A patch that mixes exposed hydrophobic side chains with acidic ones poses an awkward problem. A binder has to cover the greasy parts without stranding the charges beside them, which give up their water reluctantly. The site here, on terpredoxin from Pseudomonas, was such a patch: a tryptophan, isoleucines and a valine among aspartates, glutamates and an arginine.

The target sequence: MPRVVFIDEQSGEYAVDAQDGQSLMEVATQNGVPGIVAECGGSCVCATCRIEIEDAWVEIVGEANPDENDLLQSTGEPMTAGTRLSCQVFIDPSMDGLIVRVPLPA

The starting binder, a 115-residue nanobody: QVQLVESGGGLVQAGGSLRLSCAASGFTVEDYTMAWYRQAPGKEREWVAAIYNYGDRIKYADSVKGRFTISRDNAKNTVYLQMNSLKPEDTAVYYCYVVLDRLYWGQGTQVTVSA

Computed backbone of the complex, before any changes:
Amino acid sequence: MPRVVFIDEQSGEYAVDAQDGQSLMEVATQNGVPGIVAECGGSCVCATCRIEIEDAWVEIVGEANPDENDLLQSTGEPMTAGTRLSCQVFIDPSMDGLIVRVPLPA
Amino acid sequence: QVQLVESGGGLVQAGGSLRLSCAASGFTVEDYTMAWYRQAPGKEREWVAAIYNYGDRIKYADSVKGRFTISRDNAKNTVYLQMNSLKPEDTAVYYCYVVLDRLYWGQGTQVTVSA
């Protein structure tokens, strides 16, 4: 099972086990990771599940698709190569040890 | 008990080389993704290189590509960072990392590159 570490600048680190095919949002919410809010229930119509993929993992995880990118841009927040919506990142075996940063609320 | 011990740091002139070692105990390095990070005084911790447990993939930060090489020796349960063509901006404390049931890192090893 891939292991994912969520890093929350306020609350510390949450190392959790994930299953292949789960989204990062599902993994985070099922394990009580603070700072990832699934207001839209995972339908990806809101920007409340924004995360930053750790630099070591950006190439492994891959880029946002156009719909995800449009939603991210709608918030007006600065974006980096690691900026993703947690509901759009799906765990596979290549992601064992994935590190995800949960940004502070604006 | 999980433990990571970095060694091999030191003072070196620009253009020189060092090899860092991360000796691991309590787990098998072959089975887990291992990474090197560094932190210069007054700066944020910066990822340097990783060797992934899936497909033996290796990735480097752009600032070190072509100069640094990550490797592992499974018989010694040790991960290495070979640093060539060192620059003053490579001066930092270097840490190795592993993710198991939590994040683990060592105490770090100081690398100082003089002009």

Residues are numbered sequentially along each chain, not by an antibody scheme. All structures and mutation effects here were inferred by computation, and none was measured.

In the starting model, the binder's framework residues Tyr37 and Trp47 met the target's Glu54, Asp55 and Ala56. CDR1 touched the target's Trp57, and CDR2 reached from that helix to the loop around Ser94. CDR3 lay against the strands carrying the target's Arg3, Val5, Glu13 and Ile99. Each variant was compared with the working design, the best one so far.

## Position 57 in CDR2

According to the prediction, changing arginine 57 to threonine made the nanobody bind far better than the starting design. The arginine had rested against the target's Ile60, which the threonine only grazed. Meanwhile, the binder's Leu103 gained contact with the target's Ile99. Removing a long, charged side chain may have let the binder settle more comfortably, though the local contacts hardly explain so large a gain. This became the working design.

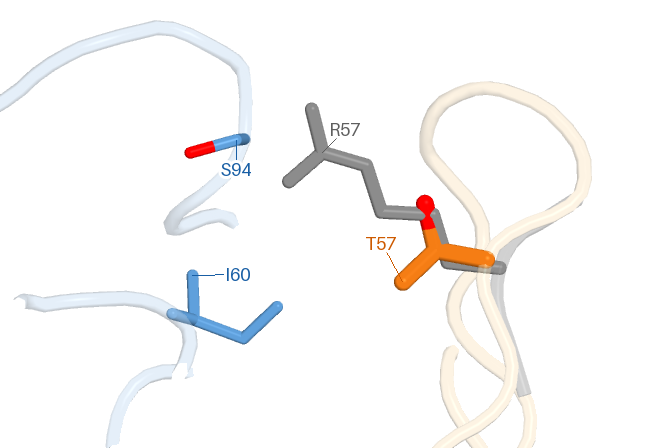
Arginine 57 to threonine near the target's Ile60 and Ser94, with the old side chain in gray, the new one in orange and target residues in blue. The close-ups each come from a single predicted structure, whose polar contacts are dashed; a bond that most other predictions lack is treated as absent in the text.

## Position 28 in CDR1

Following the mutation of threonine 28 to serine, the binder was expected to hold the target about as tightly as before. Neither residue made lasting contact with the target, so the lost methyl group probably had little to do there. Thr28 stayed.

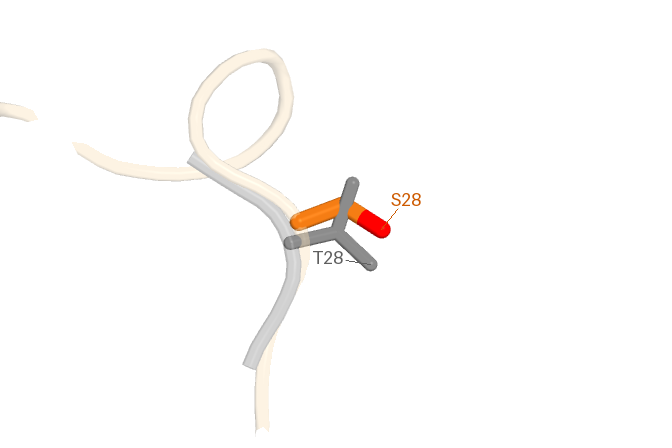
Threonine 28 to serine, with no target residue close enough to draw.

## Position 53 in CDR2

With the working design as the baseline, asparagine 53 to glutamate sharply lowered predicted affinity. The asparagine had hydrogen-bonded to the target's Asp96, and the variant could not be placed on the target with confidence. Swapping a hydrogen-bond donor for a negative charge beside an aspartate may have been costly in this sequence context. The mutation was dropped.

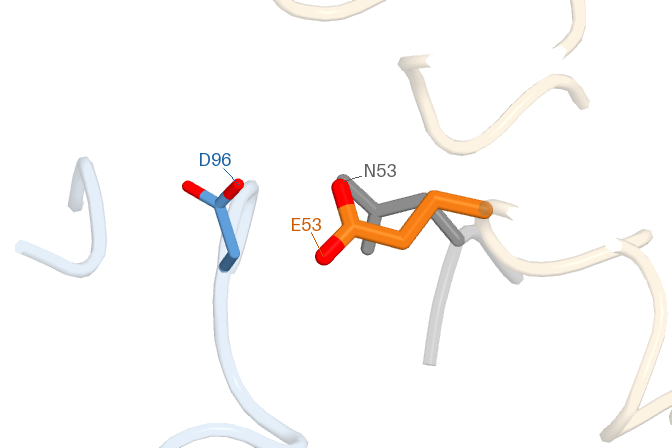
Asparagine 53 to glutamate near the target's Asp96, with the variant laid onto the earlier design's pose.

## Position 103 in CDR3

When leucine 103 was changed to phenylalanine, modelled binding went down steeply. The leucine had nestled against the target's Ile99 while its backbone hydrogen-bonded to Glu13. No reliable pose emerged with phenylalanine. Both residues are hydrophobic, so the larger, rigid ring was probably a poor fit in shape. Leu103 was kept.

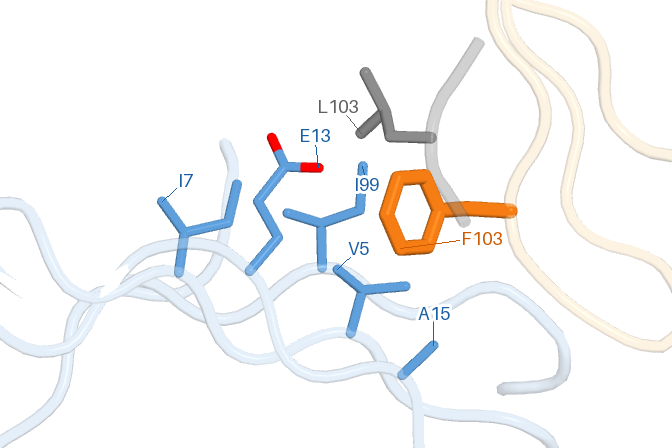
Leucine 103 to phenylalanine among the target's Val5, Ile7, Glu13, Ala15 and Ile99.

## Positions 33, 53 and 103

The binder was changed by threonine 33 to arginine, asparagine 53 to lysine and leucine 103 to lysine. What followed was a severe impairment of predicted binding. The original residues had met the target's Trp57, Asp96, and Glu13 and Ile99, respectively, and the variant had no convincing docked position. Positive charges might seem suited to an acidic site, but two of these replaced residues lying on hydrophobic side chains. No single mutation could be blamed, and none was kept.

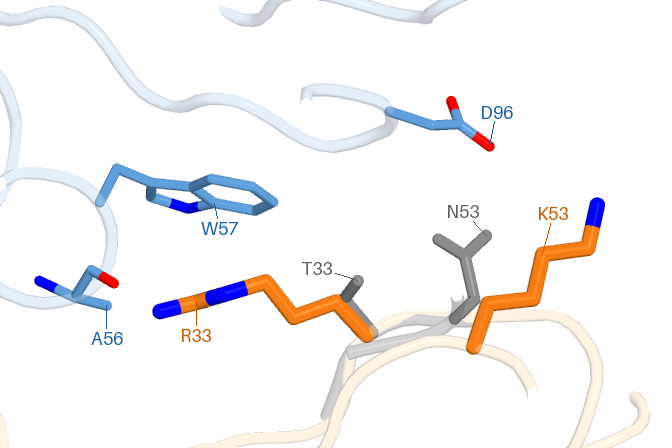
Asparagine 53 to lysine and threonine 33 to arginine, laid onto the earlier design's pose near the target's Ala56, Trp57 and Asp96.

## Valine at position 53

The asparagine 53 to valine variant was predicted to bind on par with the working design. Valine lay against the target's Asp96 without hydrogen-bonding to it, while the binder's Thr33 gained a hydrogen bond to that aspartate's backbone. The asparagine's bond therefore seemed dispensable, or at least replaceable. The working design did not change.

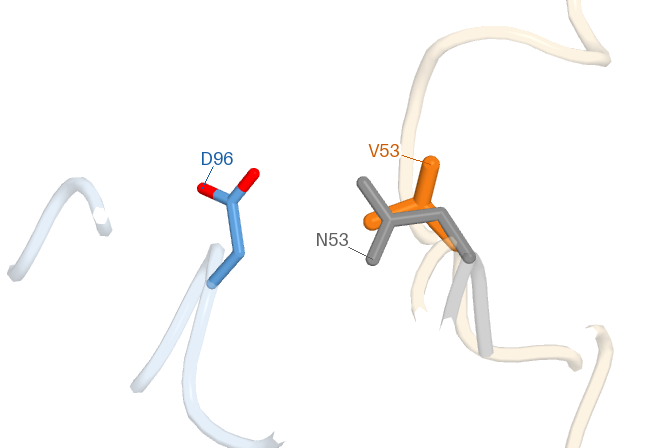
Asparagine 53 to valine beside the target's Asp96.

## Position 54 in CDR2

According to the prediction, the tyrosine 54 to histidine variant bound worse than the working design. Tyrosine had covered the target's Pro93 and Ser94. Histidine still touched Ser94 and added a hydrogen bond to its backbone, but lost the proline. Aromatic rings sit well against proline, and that contact was apparently worth more than the new bond. Tyr54 stayed.

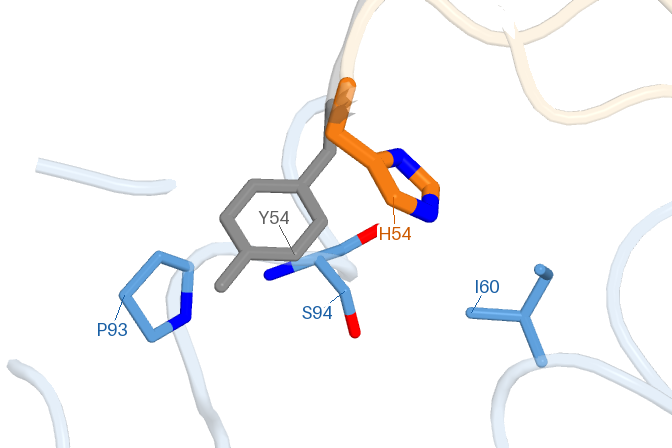
Tyrosine 54 to histidine near the target's Ile60, Pro93 and Ser94.

## Positions 52, 54 and 99

Following tyrosine 52 to arginine, tyrosine 54 to tryptophan and valine 99 to isoleucine, the binder was expected to grip far less tightly. Its Tyr52 had lain against the target's Trp57 and Ile60 and hydrogen-bonded to the backbone of Ala56. Its Tyr54 had covered Pro93 and Ser94, and its Val99 had fitted against the target's Val5, Gly97 and Ile99. The variant's pose was uncertain. Added charge or added bulk could have been responsible, and all three mutations were discarded.

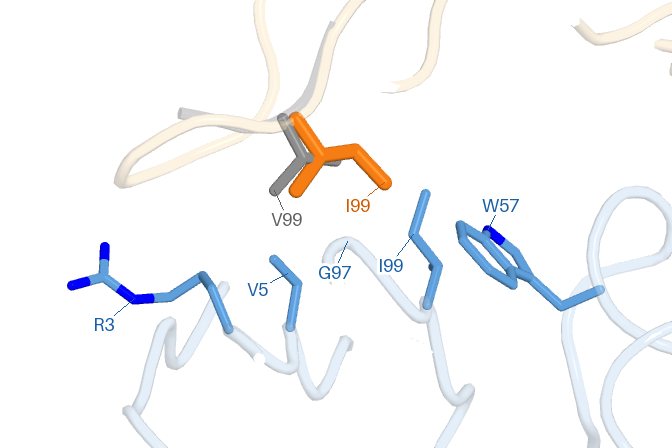
Valine 99 to isoleucine, laid onto the earlier design's pose among the target's Arg3, Val5, Trp57, Gly97 and Ile99.

## Position 100 in CDR3

Against the same baseline, leucine 100 to aspartate greatly lowered computed affinity. Leucine had hydrogen-bonded through its backbone to the target's Arg3. An aspartate might have paired with that arginine, yet no trustworthy complex was found. Since aspartate has the same backbone groups, the old contact does not explain the loss. Perhaps the loop needed a hydrophobic side chain to hold its shape. Leu100 remained.

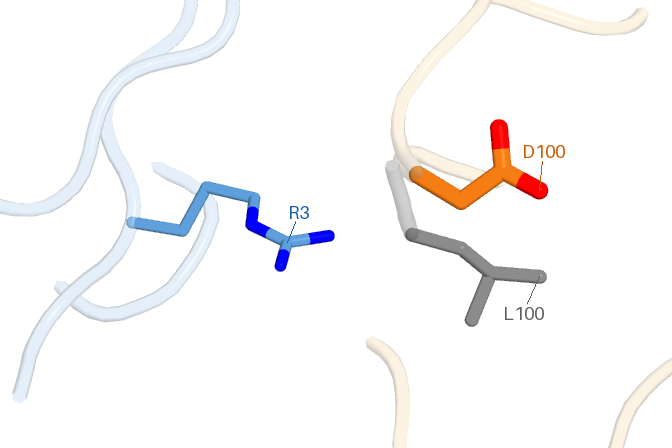
Leucine 100 to aspartate beside the target's Arg3.

## Positions 52, 54 and 103

With tyrosine 52 to alanine, tyrosine 54 to threonine and leucine 103 to phenylalanine, predicted binding fell a long way. The variant lacked the rings that had covered the target's Trp57, Ile60 and Pro93, and it had no dependable pose. The phenylalanine had been very damaging alone, so this said little about either tyrosine. Nothing was carried forward.

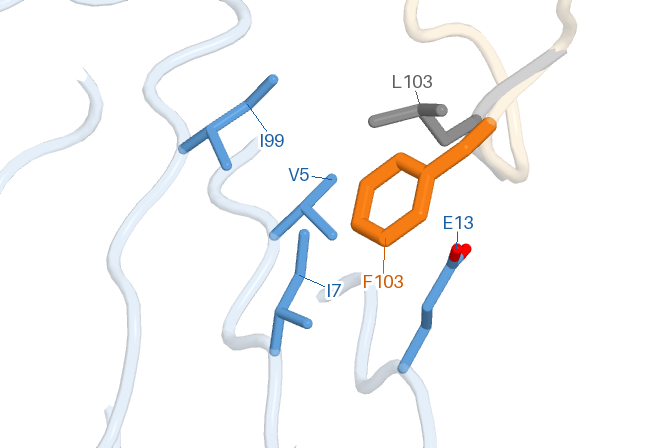
Leucine 103 to phenylalanine, laid onto the earlier design's pose near the target's Val5, Ile7, Glu13 and Ile99.

## Positions 52, 97 and 102

The next variant combined tyrosine 52 to leucine, tyrosine 97 to glycine and arginine 102 to tyrosine. The modelled result was much weaker binding. Besides the binder's Tyr52 on the helix, this removed its Tyr97, which had leaned on the target's Ile99, and its Arg102, which had only brushed Glu13. No clear binding arrangement remained. Losing the aromatic rings was a plausible but unisolated cause, and the variant was set aside.

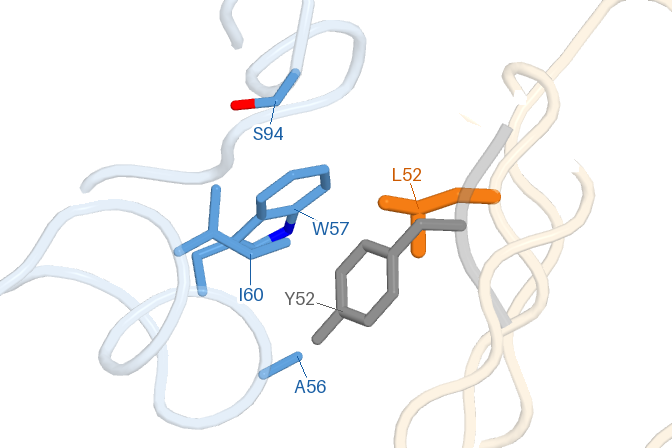
Tyrosine 52 to leucine near the target's Ala56, Trp57, Ile60 and Ser94.

## Positions 54, 100 and 101

A variant with tyrosine 54 to serine, leucine 100 to aspartate and aspartate 101 to serine was expected to show far weaker binding. The binder's Tyr54 had covered the target's Pro93 and Ser94, its Leu100 backbone had bonded to Arg3, and its Asp101 had skimmed Arg3 and Ala15. The new sequence could not be docked reliably. Aspartate at 100 had already caused a large drop alone, and the serines did not rescue it. None was kept.

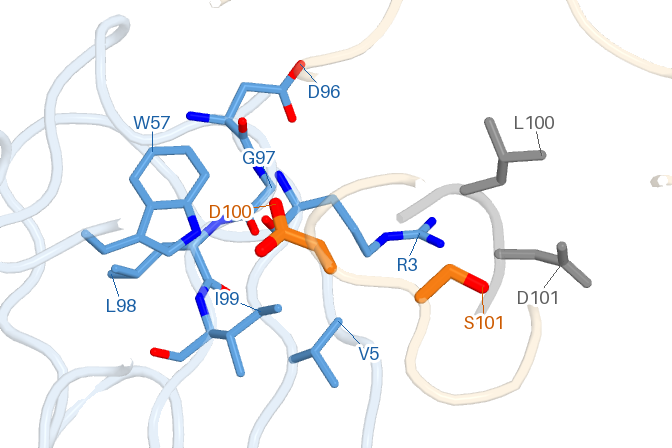
Leucine 100 to aspartate and aspartate 101 to serine, laid onto the earlier design's pose near target residues including Arg3, Val5 and Ile99.

## Positions 53, 55 and 100

According to the prediction, combining asparagine 53 to glutamate, glycine 55 to arginine and leucine 100 to valine gave better binding than the working design. The mutated residues' own contacts did not explain it. Glu53 traded a hydrogen bond for a like-charge approach to the target's Asp96. Arg55, like the glycine, made no persistent target contact. Val100 lost the backbone bond to the target's Arg3 and scarcely reached it.

The gains appeared elsewhere. The binder's Tyr37 now touched the target's Ala56 and hydrogen-bonded to its backbone, and the binder's Tyr97 hydrogen-bonded to the target's Trp57. A salt bridge from the binder's Lys65 to the target's Glu59 was lost. Arg55 may have offset the glutamate's charge, or the binder may have shifted slightly, but no mutation could be credited alone. All three entered the working design.

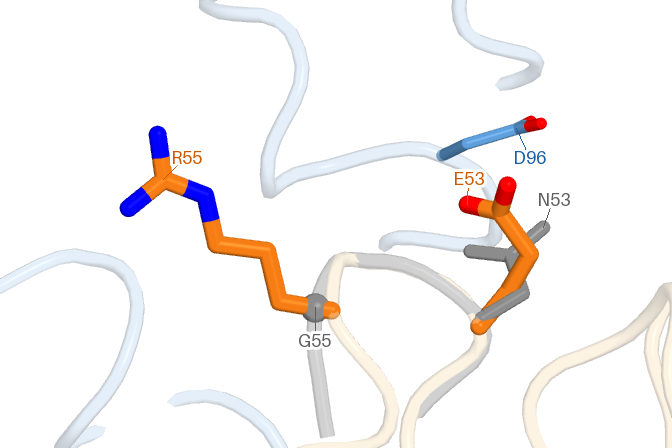
Asparagine 53 to glutamate and glycine 55 to arginine near the target's Asp96.

## Asparagine at position 53

Following the reversion of glutamate 53 to asparagine, the binder was predicted to bind about as tightly as the new working design. The hydrogen bond to the target's Asp96 returned in place of the like-charge contact, to no net benefit. The preceding gain thus seemed to come from position 55, position 100 or both, and the cost of glutamate depended on the surrounding sequence. Glu53 stayed.

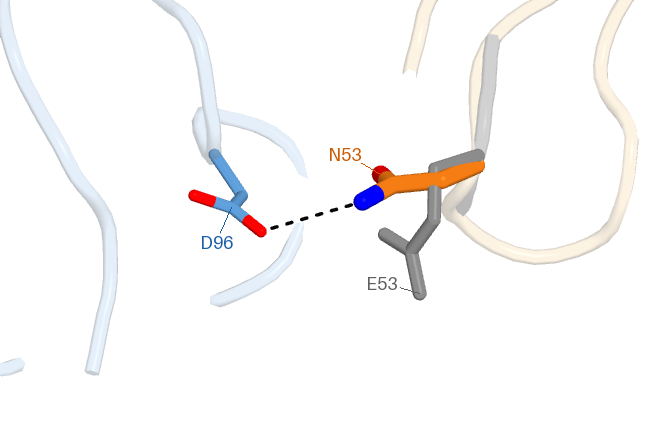
Glutamate 53 to asparagine beside the target's Asp96.

## Alanine at position 100

Relative to the working design, valine 100 to alanine cut predicted affinity drastically. Valine had made only glancing contact with the target's Arg3, yet alanine left the complex poorly defined. With leucine and valine accommodated and aspartate and alanine not, this position seemed to need some hydrophobic bulk, possibly to support CDR3. Val100 was retained.

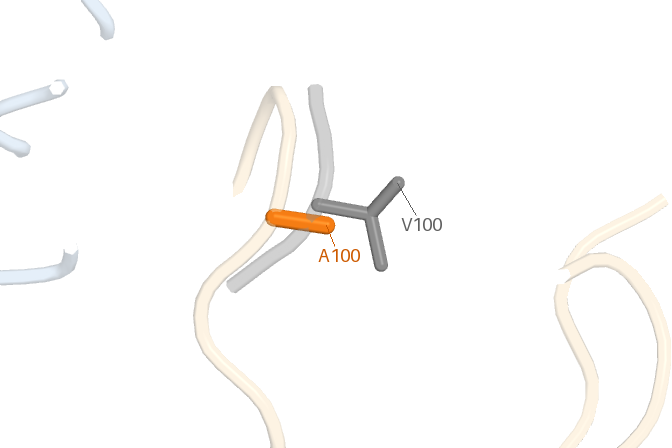
Valine 100 to alanine, laid onto the earlier design's pose, with no target residue close enough to draw.

## Isoleucine at position 52

When tyrosine 52 was changed to isoleucine, computed binding dropped heavily. Tyrosine had spanned the target's Trp57 and Ile60 while hydrogen-bonding to the backbone of Ala56, and no credible pose was found without it. Isoleucine is hydrophobic but has neither a flat ring nor a hydroxyl, suggesting that greasiness alone was not enough. Tyr52 stayed.

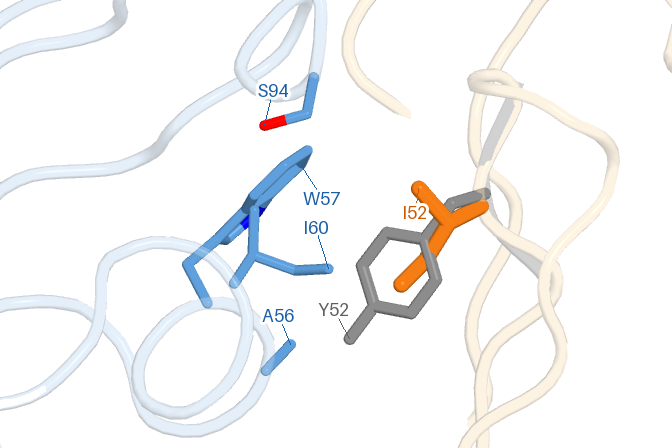
Tyrosine 52 to isoleucine, laid onto the earlier design's pose near the target's Ala56, Trp57, Ile60 and Ser94.

## Threonine at position 52

The binder was changed by tyrosine 52 to threonine, and the predicted consequence was a major impairment. The tyrosine's contacts with the target's Ala56, Trp57 and Ile60 again gave way to an unresolved pose. Threonine has a hydroxyl, but probably on too short a side chain to stand in for tyrosine's, and it offers no ring. The mutation was not kept.

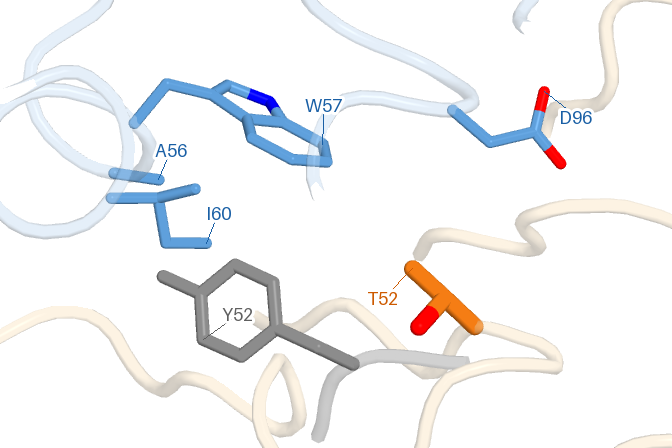
Tyrosine 52 to threonine near the target's Ala56, Trp57, Ile60 and Asp96.

## What this target wants

The best design carried arginine 57 to threonine, asparagine 53 to glutamate, glycine 55 to arginine and leucine 100 to valine. It was predicted to bind far better than the start, with moderate confidence in the modelled interface.

Its sequence: QVQLVESGGGLVQAGGSLRLSCAASGFTVEDYTMAWYRQAPGKEREWVAAIYEYRDTIKYADSVKGRFTISRDNAKNTVYLQMNSLKPEDTAVYYCYVVVDRLYWGQGTQVTVSA

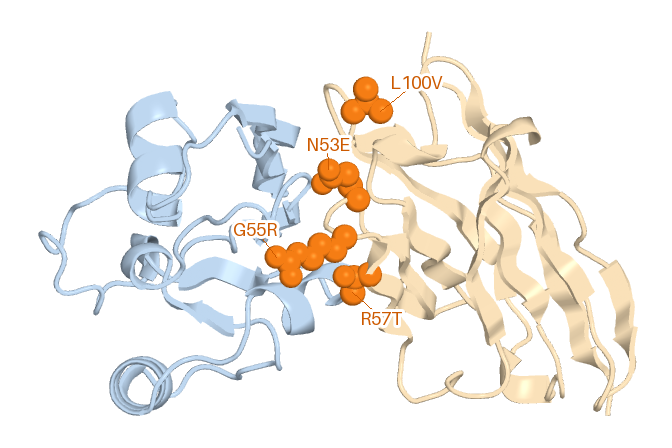
The whole final complex, with the target in pale blue, the binder in pale orange and side chains that differ from the start as orange spheres.

The predictions favored aromatic residues over the target's helix and neighboring loop. Every variant lacking the binder's Tyr52, which covered Trp57 and Ile60 and bonded to Ala56, fared far worse. Tyrosine also beat histidine at binder position 54, against the target's Pro93. The binder's Thr33, Tyr37, Trp47 and Tyr97 completed the contacts from the target's Glu54 to Trp57, and its Lys59 paired with Glu59, though none of these was tested alone.

On the target's strands, the predictions favored aliphatic side chains of moderate size. The binder's Val99 lay over the target's Val5, Gly97 and Ile99, leucine was preferred to phenylalanine at binder position 103, and position 100 did well with valine or leucine. In CDR2, threonine was strongly preferred to arginine at 57. Position 53 accepted asparagine or valine, but glutamate only alongside Arg55 and Val100.

The predictions argued against losing Tyr52, putting phenylalanine at 103, or putting alanine or aspartate at 100. They also gave little reason to chase polar contacts at the mutated positions, since neither a new hydrogen bond to the target's Ser94 nor a restored one to Asp96 improved modelled binding.